User: The binder is a nanobody, and its target is a DUF4333 domain-containing protein from Luteitalea.

Target: MVLLSSLRLPSLVLVASLPMLAGCTQNLNVESIGPSITQGVSDQVGLKLAKVSCPSEPRPLKKDDVFECVGDVEGGGTLRIAVTQTDDTGNITWKVARTEGLLDLSKVEASIVTGLKQQAQVDAKATCGGKWKAAKKGDAFDCNATAPDGTPIPIAVTVTDDQGNVSWETK

Starting design: QLQLVESGGGLVQAGGSLRLSCTASGSTGFMGWFRQGPGKEREFVASILGKVGYIYYVDSVKGRFTISRDNAKNTLYLQMNSLKSEDTAVYYCAANRKIGPDSPLHWGKGTRVTVSS

This is the structural model for those sequences.
């Protein structure tokens, strides 16, 4: 049983000749990933990362390989960043898979605009003073909605969990 | 449950005036008037929003209608002057305690306003 497997592979000993040629495996350049993500998050998401931590094990070049890096945000909060190898030559793409301790203020602004339209019939614009905010459950802050005539409508926002959910009301 | 009671509707000649009232069973963050004319969809008329009392009118009633609120009585008023036949509708009071996610409006039963030419 075992002998016919070994004997039908005369290259068991000859495998030494083939592995020497095929033993040059190209790995993903993990040292460049952190800086690339930091720059990309700054440019496309508007967050400044203090640190990016990716898995330390060597990763062979492989299309569709996916792994997760963790970005620590300056001022608080974290990003979980999914990184995908898009080909076998070291190209990557990334996306924010989830956040912790961060509010997406554009979603809060959209919720305010929608609620004022549906419930009060006001076509308002809303600003919460940025794109992201580090925040914890129980934190409170203000946003401003602006009526079509320019009149401000102050909004009180309360953070209801650490997953980016809020409640809000007009002041 | 927030309850709303309207009054003050009636028959009036064009150019005349009416005052509508709406009393809420509790405090509100938004109160407004809507109307539904014969064969038409319900449309917004006027509102008061928040403690600051932001007032908003639909263009067709600006200068003719005045909305006001007595917070101590939880009562909303609509003074309607220079009434036109187009103002003929059932007028509904709408309110909620707070405007925000998952805060649907509560509605009164409506009060009929008929403007005769």
């Amino acid at each position: 049983m075992v002998l016919l497997s070994s004997l039908r592979l005369p290259s068991l000993v000859l495998v030494a000749s083939l592995p020497m040629l095929a033993g040059c495996t190209q790995n993903l350049n993990v040292e460049s990933i952190g800086p690339s993500i930091t720059q990309g998050v700054s440019d496309q998401v508007g967050l400044k990362l203090a640190k990016v931590s990716c898995p330390s094990e060597p990763r062979p070049l492989k299309k569709d390989d996916v792994f997760e890096c963790v970005g620590d945000v300056e001022g608080g909060g974290t990003l979980r960043i999914a990184v995908t190898q898009t080909d076998d030559t070291g190209n990557i793409t990334w996306k924010v898979a989830r956040t912790e301790g961060l509010l997406d203020l554009s979603k809060v602004e959209a919720s305010i605009v929608t609620g004022l339209k549906q419930q009060a019939q006001v076509d308002a614009k809303a600003t919460c003073g940025g794109k992201w905010k580090a925040a914890k459950k129980g934190d409170a802050f203000d946003c401003n909605a602006t009526a079509p005539d320019g009149t401000p409508i102050p909004i009180a926002v309360t953070v209801t969990d650490d997953q980016g959910n809020v409640s809000w009301e007009t002041k | 449950q927030l309850q709303l009671v309207e009054s003050g509707g009636g028959l009036v000649q064009a150019g005349g005036s009416l005052r509508l009232s709406c009393t809420a069973s509790g405090s509100t963050g938004f109160m407004g008037w809507f109307r539904q004319g014969p064969g038409k969809e319900r449309e917004f008329v006027a509102s008061i929003l928040g403690k600051v009392g932001y007032i908003y009118y639909v263009d067709s009633v600006k200068g003719r209608f005045t909305i006001s609120r007595d917070n101590a009585k939880n009562t909303l008023y609509l003074q309607m002057n220079s009434l036109k036949s187009e103002d003929t509708a059932v007028y509904y009071c709408a309110a909620n305690r707070k405007i925000g996610p998952d805060s649907p409006l509560h509605w009164g039963k409506g009060t009929r306003v008929t403007v005769s030419s």

How does the starting design sit on the target?

Expert: Every structure here, and every gain, loss or lack of change, is a computational estimate rather than a measurement. Numbering is sequential along each chain, with no antibody scheme.

Binder F30 lies against Q119 and A120 in a target helix, while N96 and the backbone of G100 hydrogen-bond to that same Q119. On the target's strands, binder L49 meets I153 and T170, I99 and P101 touch W168, and K98 forms a salt bridge with E169. Binder F44 rests on target Q121, K51 pairs backbones with target K171, and Y54 covers target V122, A147 and T151.

User: The first trial is G29->Y + N96->R. Binder G29 only grazes target T170, and N96 hydrogen-bonds to target Q119. Should this variant bind worse than the start?

Expert: No, it is predicted to bind far better, and it becomes the baseline. Y29 rests against target T170, while R96 lies along target Q119 and hydrogen-bonds to its backbone. Binder Y54 now reaches target P148, and I99 gains contact with target L116 and a backbone hydrogen bond to T170, though K51 loses its packing against target K171. The larger side chains probably fill empty space, but neither edit can be credited alone.

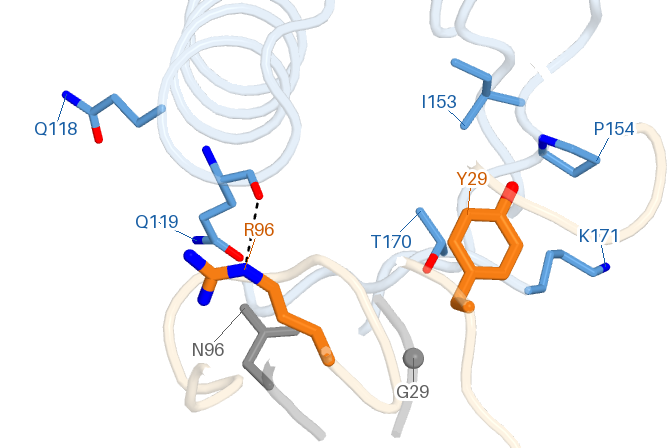
G29->Y + N96->R near target Q119, I153 and T170, with old side chains gray, new ones orange and target residues blue. Each close-up shows one of several predicted models, with close polar atoms joined by dashes; the text goes by what most predictions agree on, which may be fewer bonds.

User: Binder Y54 now covers target V122, A147, P148, D149 and T151. Does Y54->K make a better or a worse binder?

Expert: A worse one, by prediction. K54 forms a salt bridge with target D149 but gives up the rest of the patch, and binder R96 loses its hydrogen bond to target Q119. One charge pair apparently cannot replace a broad aromatic surface.

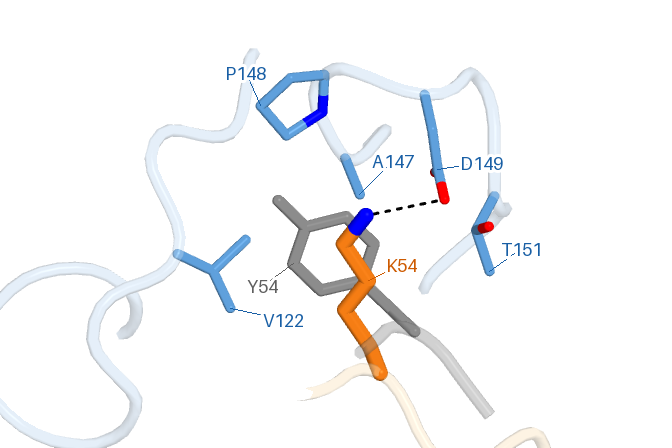
Y54->K beside target V122, A147, P148, D149 and T151.

User: Y54->D replaces the same ring on the same patch. Label it as gain, loss or neutral.

Expert: A predicted loss. D54 loses the ring's contacts and puts a negative charge near target D149. Repulsion may contribute, but since lysine also fares worse, lost packing is the likelier common cause.

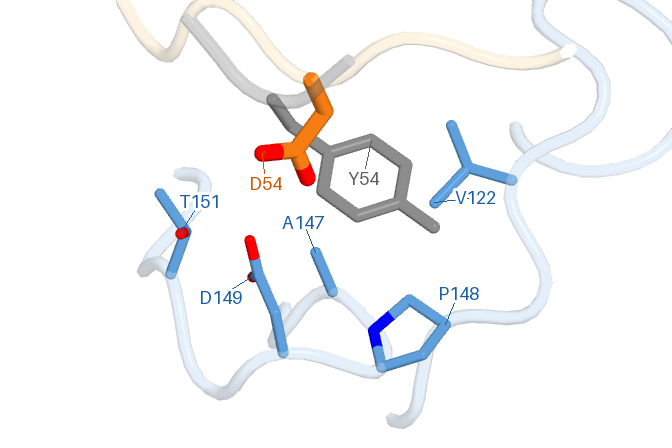
Y54->D beside target V122, A147, P148, D149 and T151.

User: Binder K98 touches target E169, and the backbone of G100 hydrogen-bonds to target Q119. Characterise the outcome of K98->Y + G100->Q.

Expert: Impaired binding is expected. Y98 only brushes target E169 and T170, while Q100 keeps the backbone bond and reaches E169. Losing a lysine beside an acid, or glycine's flexibility, could be responsible; this trial cannot separate them.

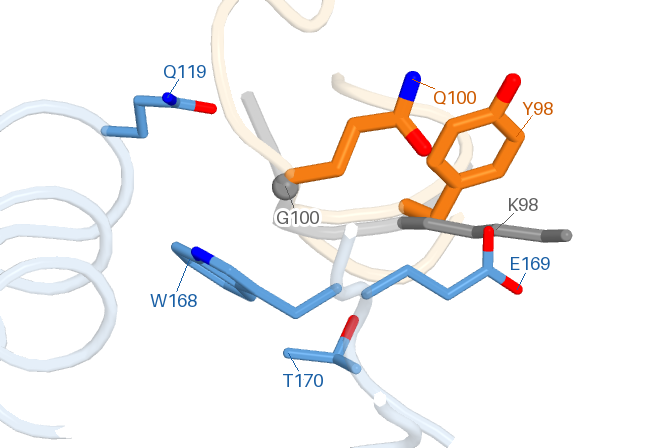
K98->Y + G100->Q with target Q119, W168, E169 and T170.

User: Binder Y29 rests on target T170, and Y54 on the patch around target P148. How is binding affected by Y29->V + Y54->N?

Expert: Negatively, and the predicted drop is large. The binder cannot be placed reliably, so there are no new contacts to describe. Removing both rings plausibly takes away too much packing surface.

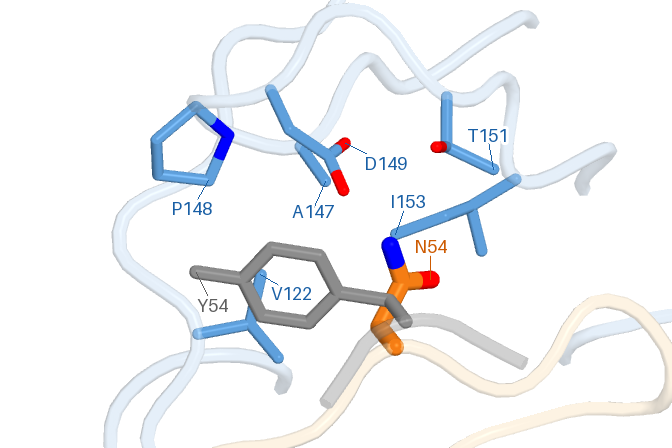
Y54->N with target V122, A147, P148, D149, T151 and I153.

User: Binder I99 nestles among target L116, Q119, A120, W168 and T170, and its backbone hydrogen-bonds to T170. Gain, loss or no change from I99->Q?

Expert: A large computed loss, with no dependable bound arrangement. A polar amide probably suits this largely hydrophobic pocket poorly, since burying it means giving up hydrogen bonds to water.

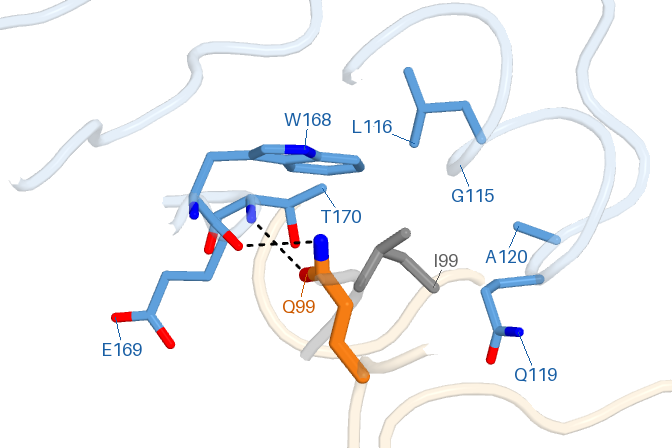
I99->Q among target L116, Q119, A120, W168 and T170.

User: Binder G50 has no consistent contact with the target. Should G50->V bind worse than the baseline?

Expert: No, it is predicted to bind better, so V50 joins Y29 and R96 in the baseline. The valine makes no lasting target contact either. Binder K51 regains its packing against target K171, while L49 loses touch with target A120. These contacts do not clearly explain the gain; valine may steady the binder's loop.

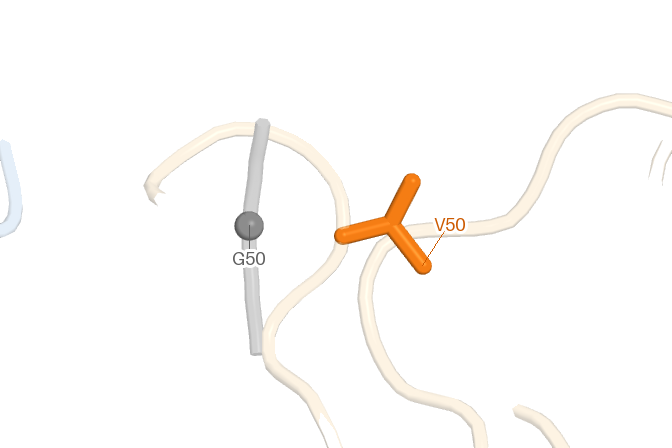
G50->V, with no target residue close enough to be drawn.

User: Binder F30 touches target A120, and Y54 spans the patch around target P148. Does F30->D + Y54->T make a better or a worse binder?

Expert: A far worse one, as modelled. D30 hardly reaches target Q119 and A120, T54 holds no stable contact, and binder I99 loses target A120. Short polar side chains seem unable to stand in for the rings, though each edit's share is unknown.

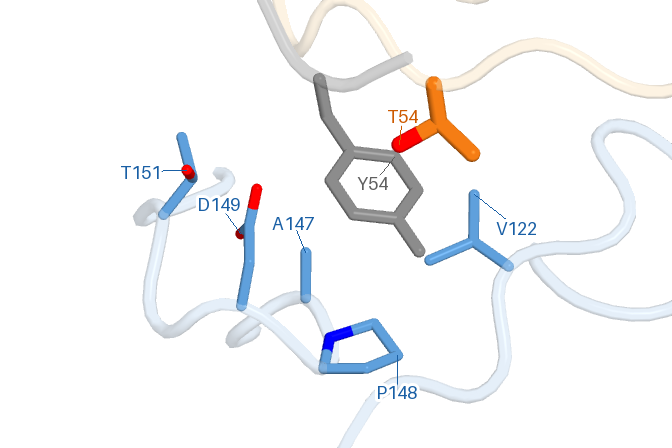
Y54->T beside target V122, A147, P148, D149 and T151.

User: Binder Y29 leans on target T170, and I99 fills the pocket by target L116 and W168. Label Y29->Q + I99->D as gain, loss or neutral.

Expert: Loss, predicted to be large. Q29 just skims target E169 and T170. D99 touches both and hydrogen-bonds to T170, but leaves the hydrophobic pocket. That probably matters, given the result for I99->Q, and losing Y29 may add to it.

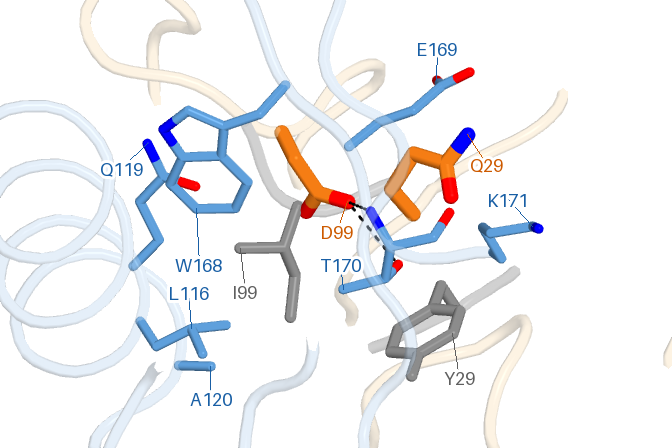
Y29->Q + I99->D with target L116, Q119, A120, W168, E169 and T170.

User: Binder K98 lies against target E169. Characterise the outcome of K98->T.

Expert: Predicted binding is essentially unchanged, and the baseline keeps K98. T98 still touches target E169 and hydrogen-bonds to it, which suggests that a neutral polar partner serves as well as a positive one.

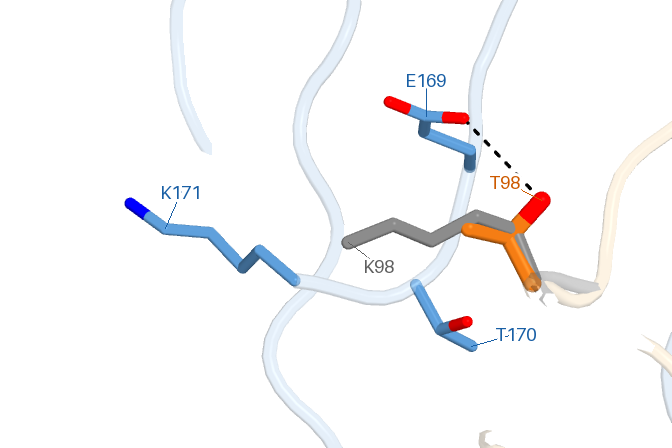
K98->T beside target E169, T170 and K171.

User: Binder L49 touches target V122 and I153, while binder D102 has no regular partner on the target. How is binding affected by L49->M + D102->Q?

Expert: Negatively, in the prediction. M49 keeps target I153 but loses V122, Q102 finds no consistent contact, and binder I99 loses target A120. Branched leucine may fit better than flexible methionine, but an effect of the other edit cannot be excluded.

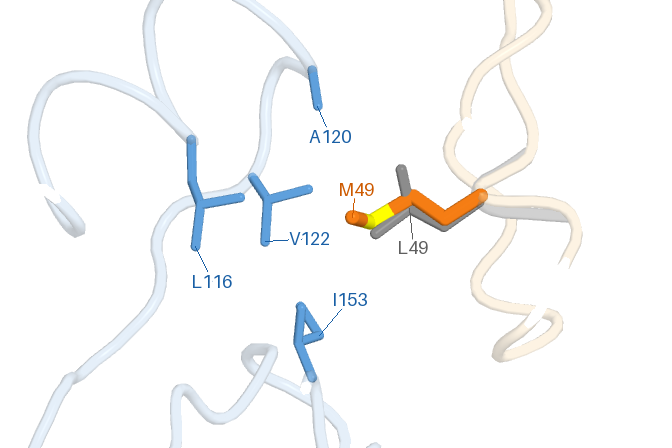
L49->M among target L116, A120, V122 and I153.

User: Binder Y56 rests against target Q121. Gain, loss or no change from Y56->F?

Expert: No real change is expected, so Y56 stays. F56 only grazes target Q121, suggesting that the hydroxyl and the closer contact contribute little.

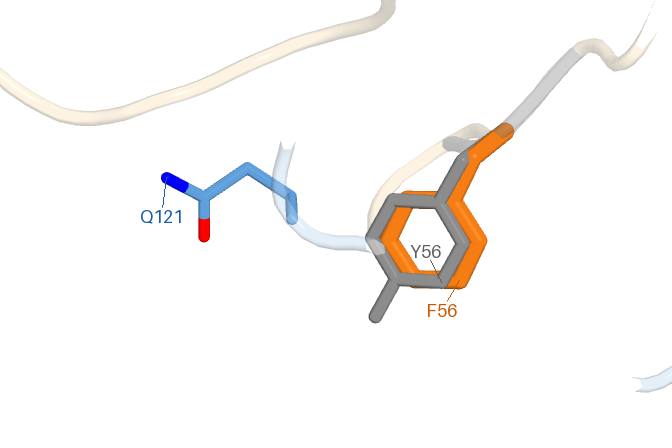
Y56->F beside target Q121.

User: Binder I99 occupies its pocket and pairs backbones with target T170, while G100 hydrogen-bonds to target Q119. Should I99->F + G100->D bind worse than the baseline?

Expert: Yes, it is predicted to bind far worse. F99 touches target G115, L116, Q119 and W168, but the hydrogen bonds to T170 disappear. D100 loses the bond to target Q119, and binder K98 parts from target E169. The bulkier ring, the replacement of glycine, or both may push the loop out of position.

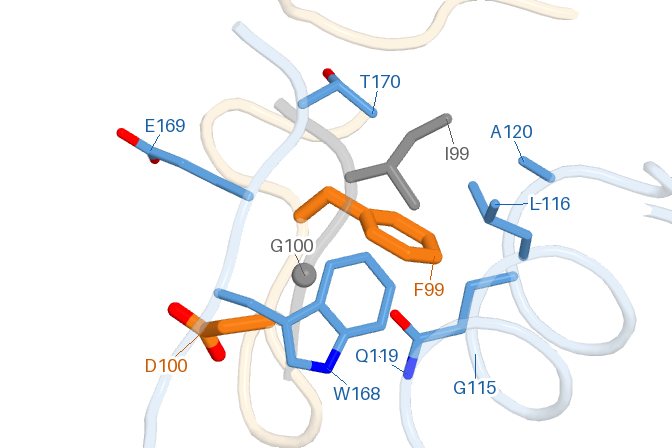
I99->F + G100->D with target G115, L116, Q119, W168 and T170.

User: Binder V52 sits against target T151. Does V52->T make a better or a worse binder?

Expert: Neither; predicted binding stays comparable, and the baseline keeps V52. T52 holds the same contact, probably because threonine is so close to valine in shape.

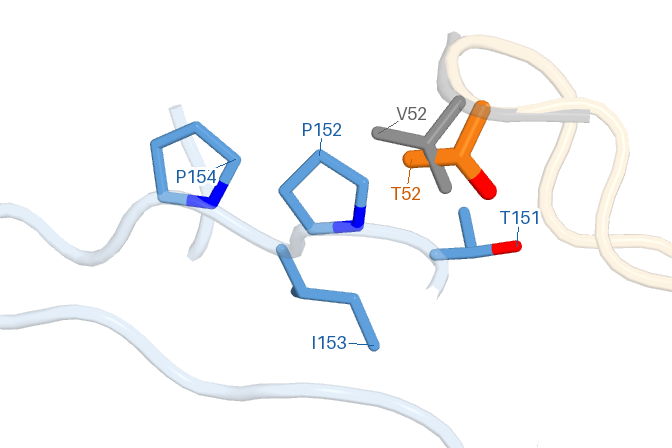
V52->T beside target T151, P152, I153 and P154.

User: Binder S103 makes only glancing contact with target Q119. Label S103->G as gain, loss or neutral.

Expert: Neutral, as computed, so S103 stays. G103 brushes target Q119 just as lightly, and the serine side chain appears to add little.

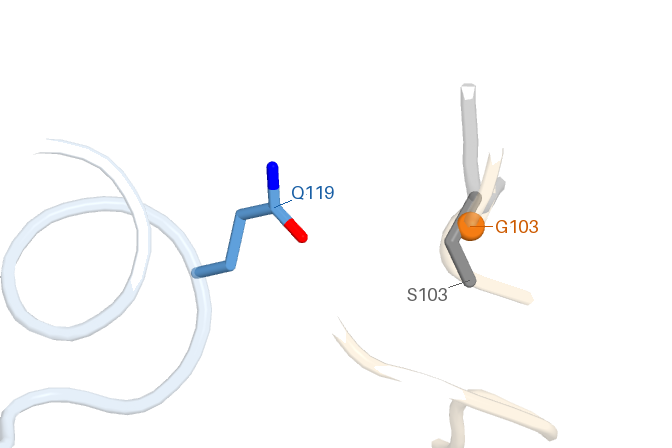
S103->G beside target Q119.

User: Which design comes out best overall?

Expert: The one carrying G29->Y + G50->V + N96->R. It is predicted to bind far better than the start, with moderate confidence in the modelled interface.

Final design: QLQLVESGGGLVQAGGSLRLSCTASGSTYFMGWFRQGPGKEREFVASILVKVGYIYYVDSVKGRFTISRDNAKNTLYLQMNSLKSEDTAVYYCAARRKIGPDSPLHWGKGTRVTVSS

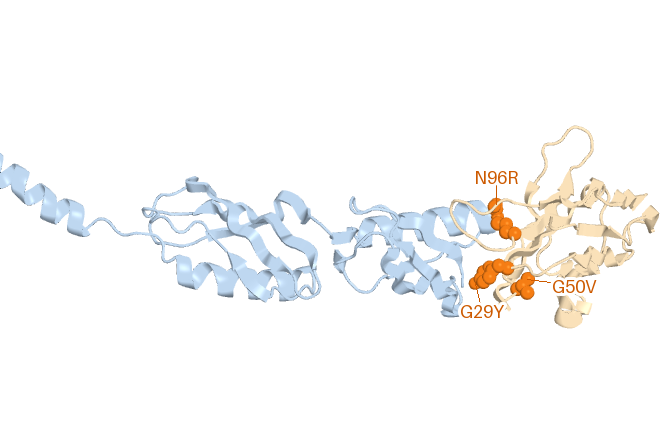
The final complex, with the target pale blue, the binder pale orange and side chains that differ from the start as orange spheres.

User: What does this target want from a binder?

Expert: The predictions favor two anchors. One is isoleucine at binder position 99, tucked between target L116, A120 and W168 with its backbone bonded to T170. The other is tyrosine at 54, spread over target V122, A147, P148, D149 and T151. They also favor binder Y29 and R96 together, against target T170 and Q119, and valine over glycine at 50. Binder F30, L49 and G100 look worth keeping, though they change only in paired edits.

There is room for threonine at binder positions 52 or 98, phenylalanine at 56 and glycine at 103. The predictions argue against trading the ring at 54 for a charged or small polar side chain, putting a polar residue at 99, or disturbing the backbone hydrogen bonds at 99 and 100.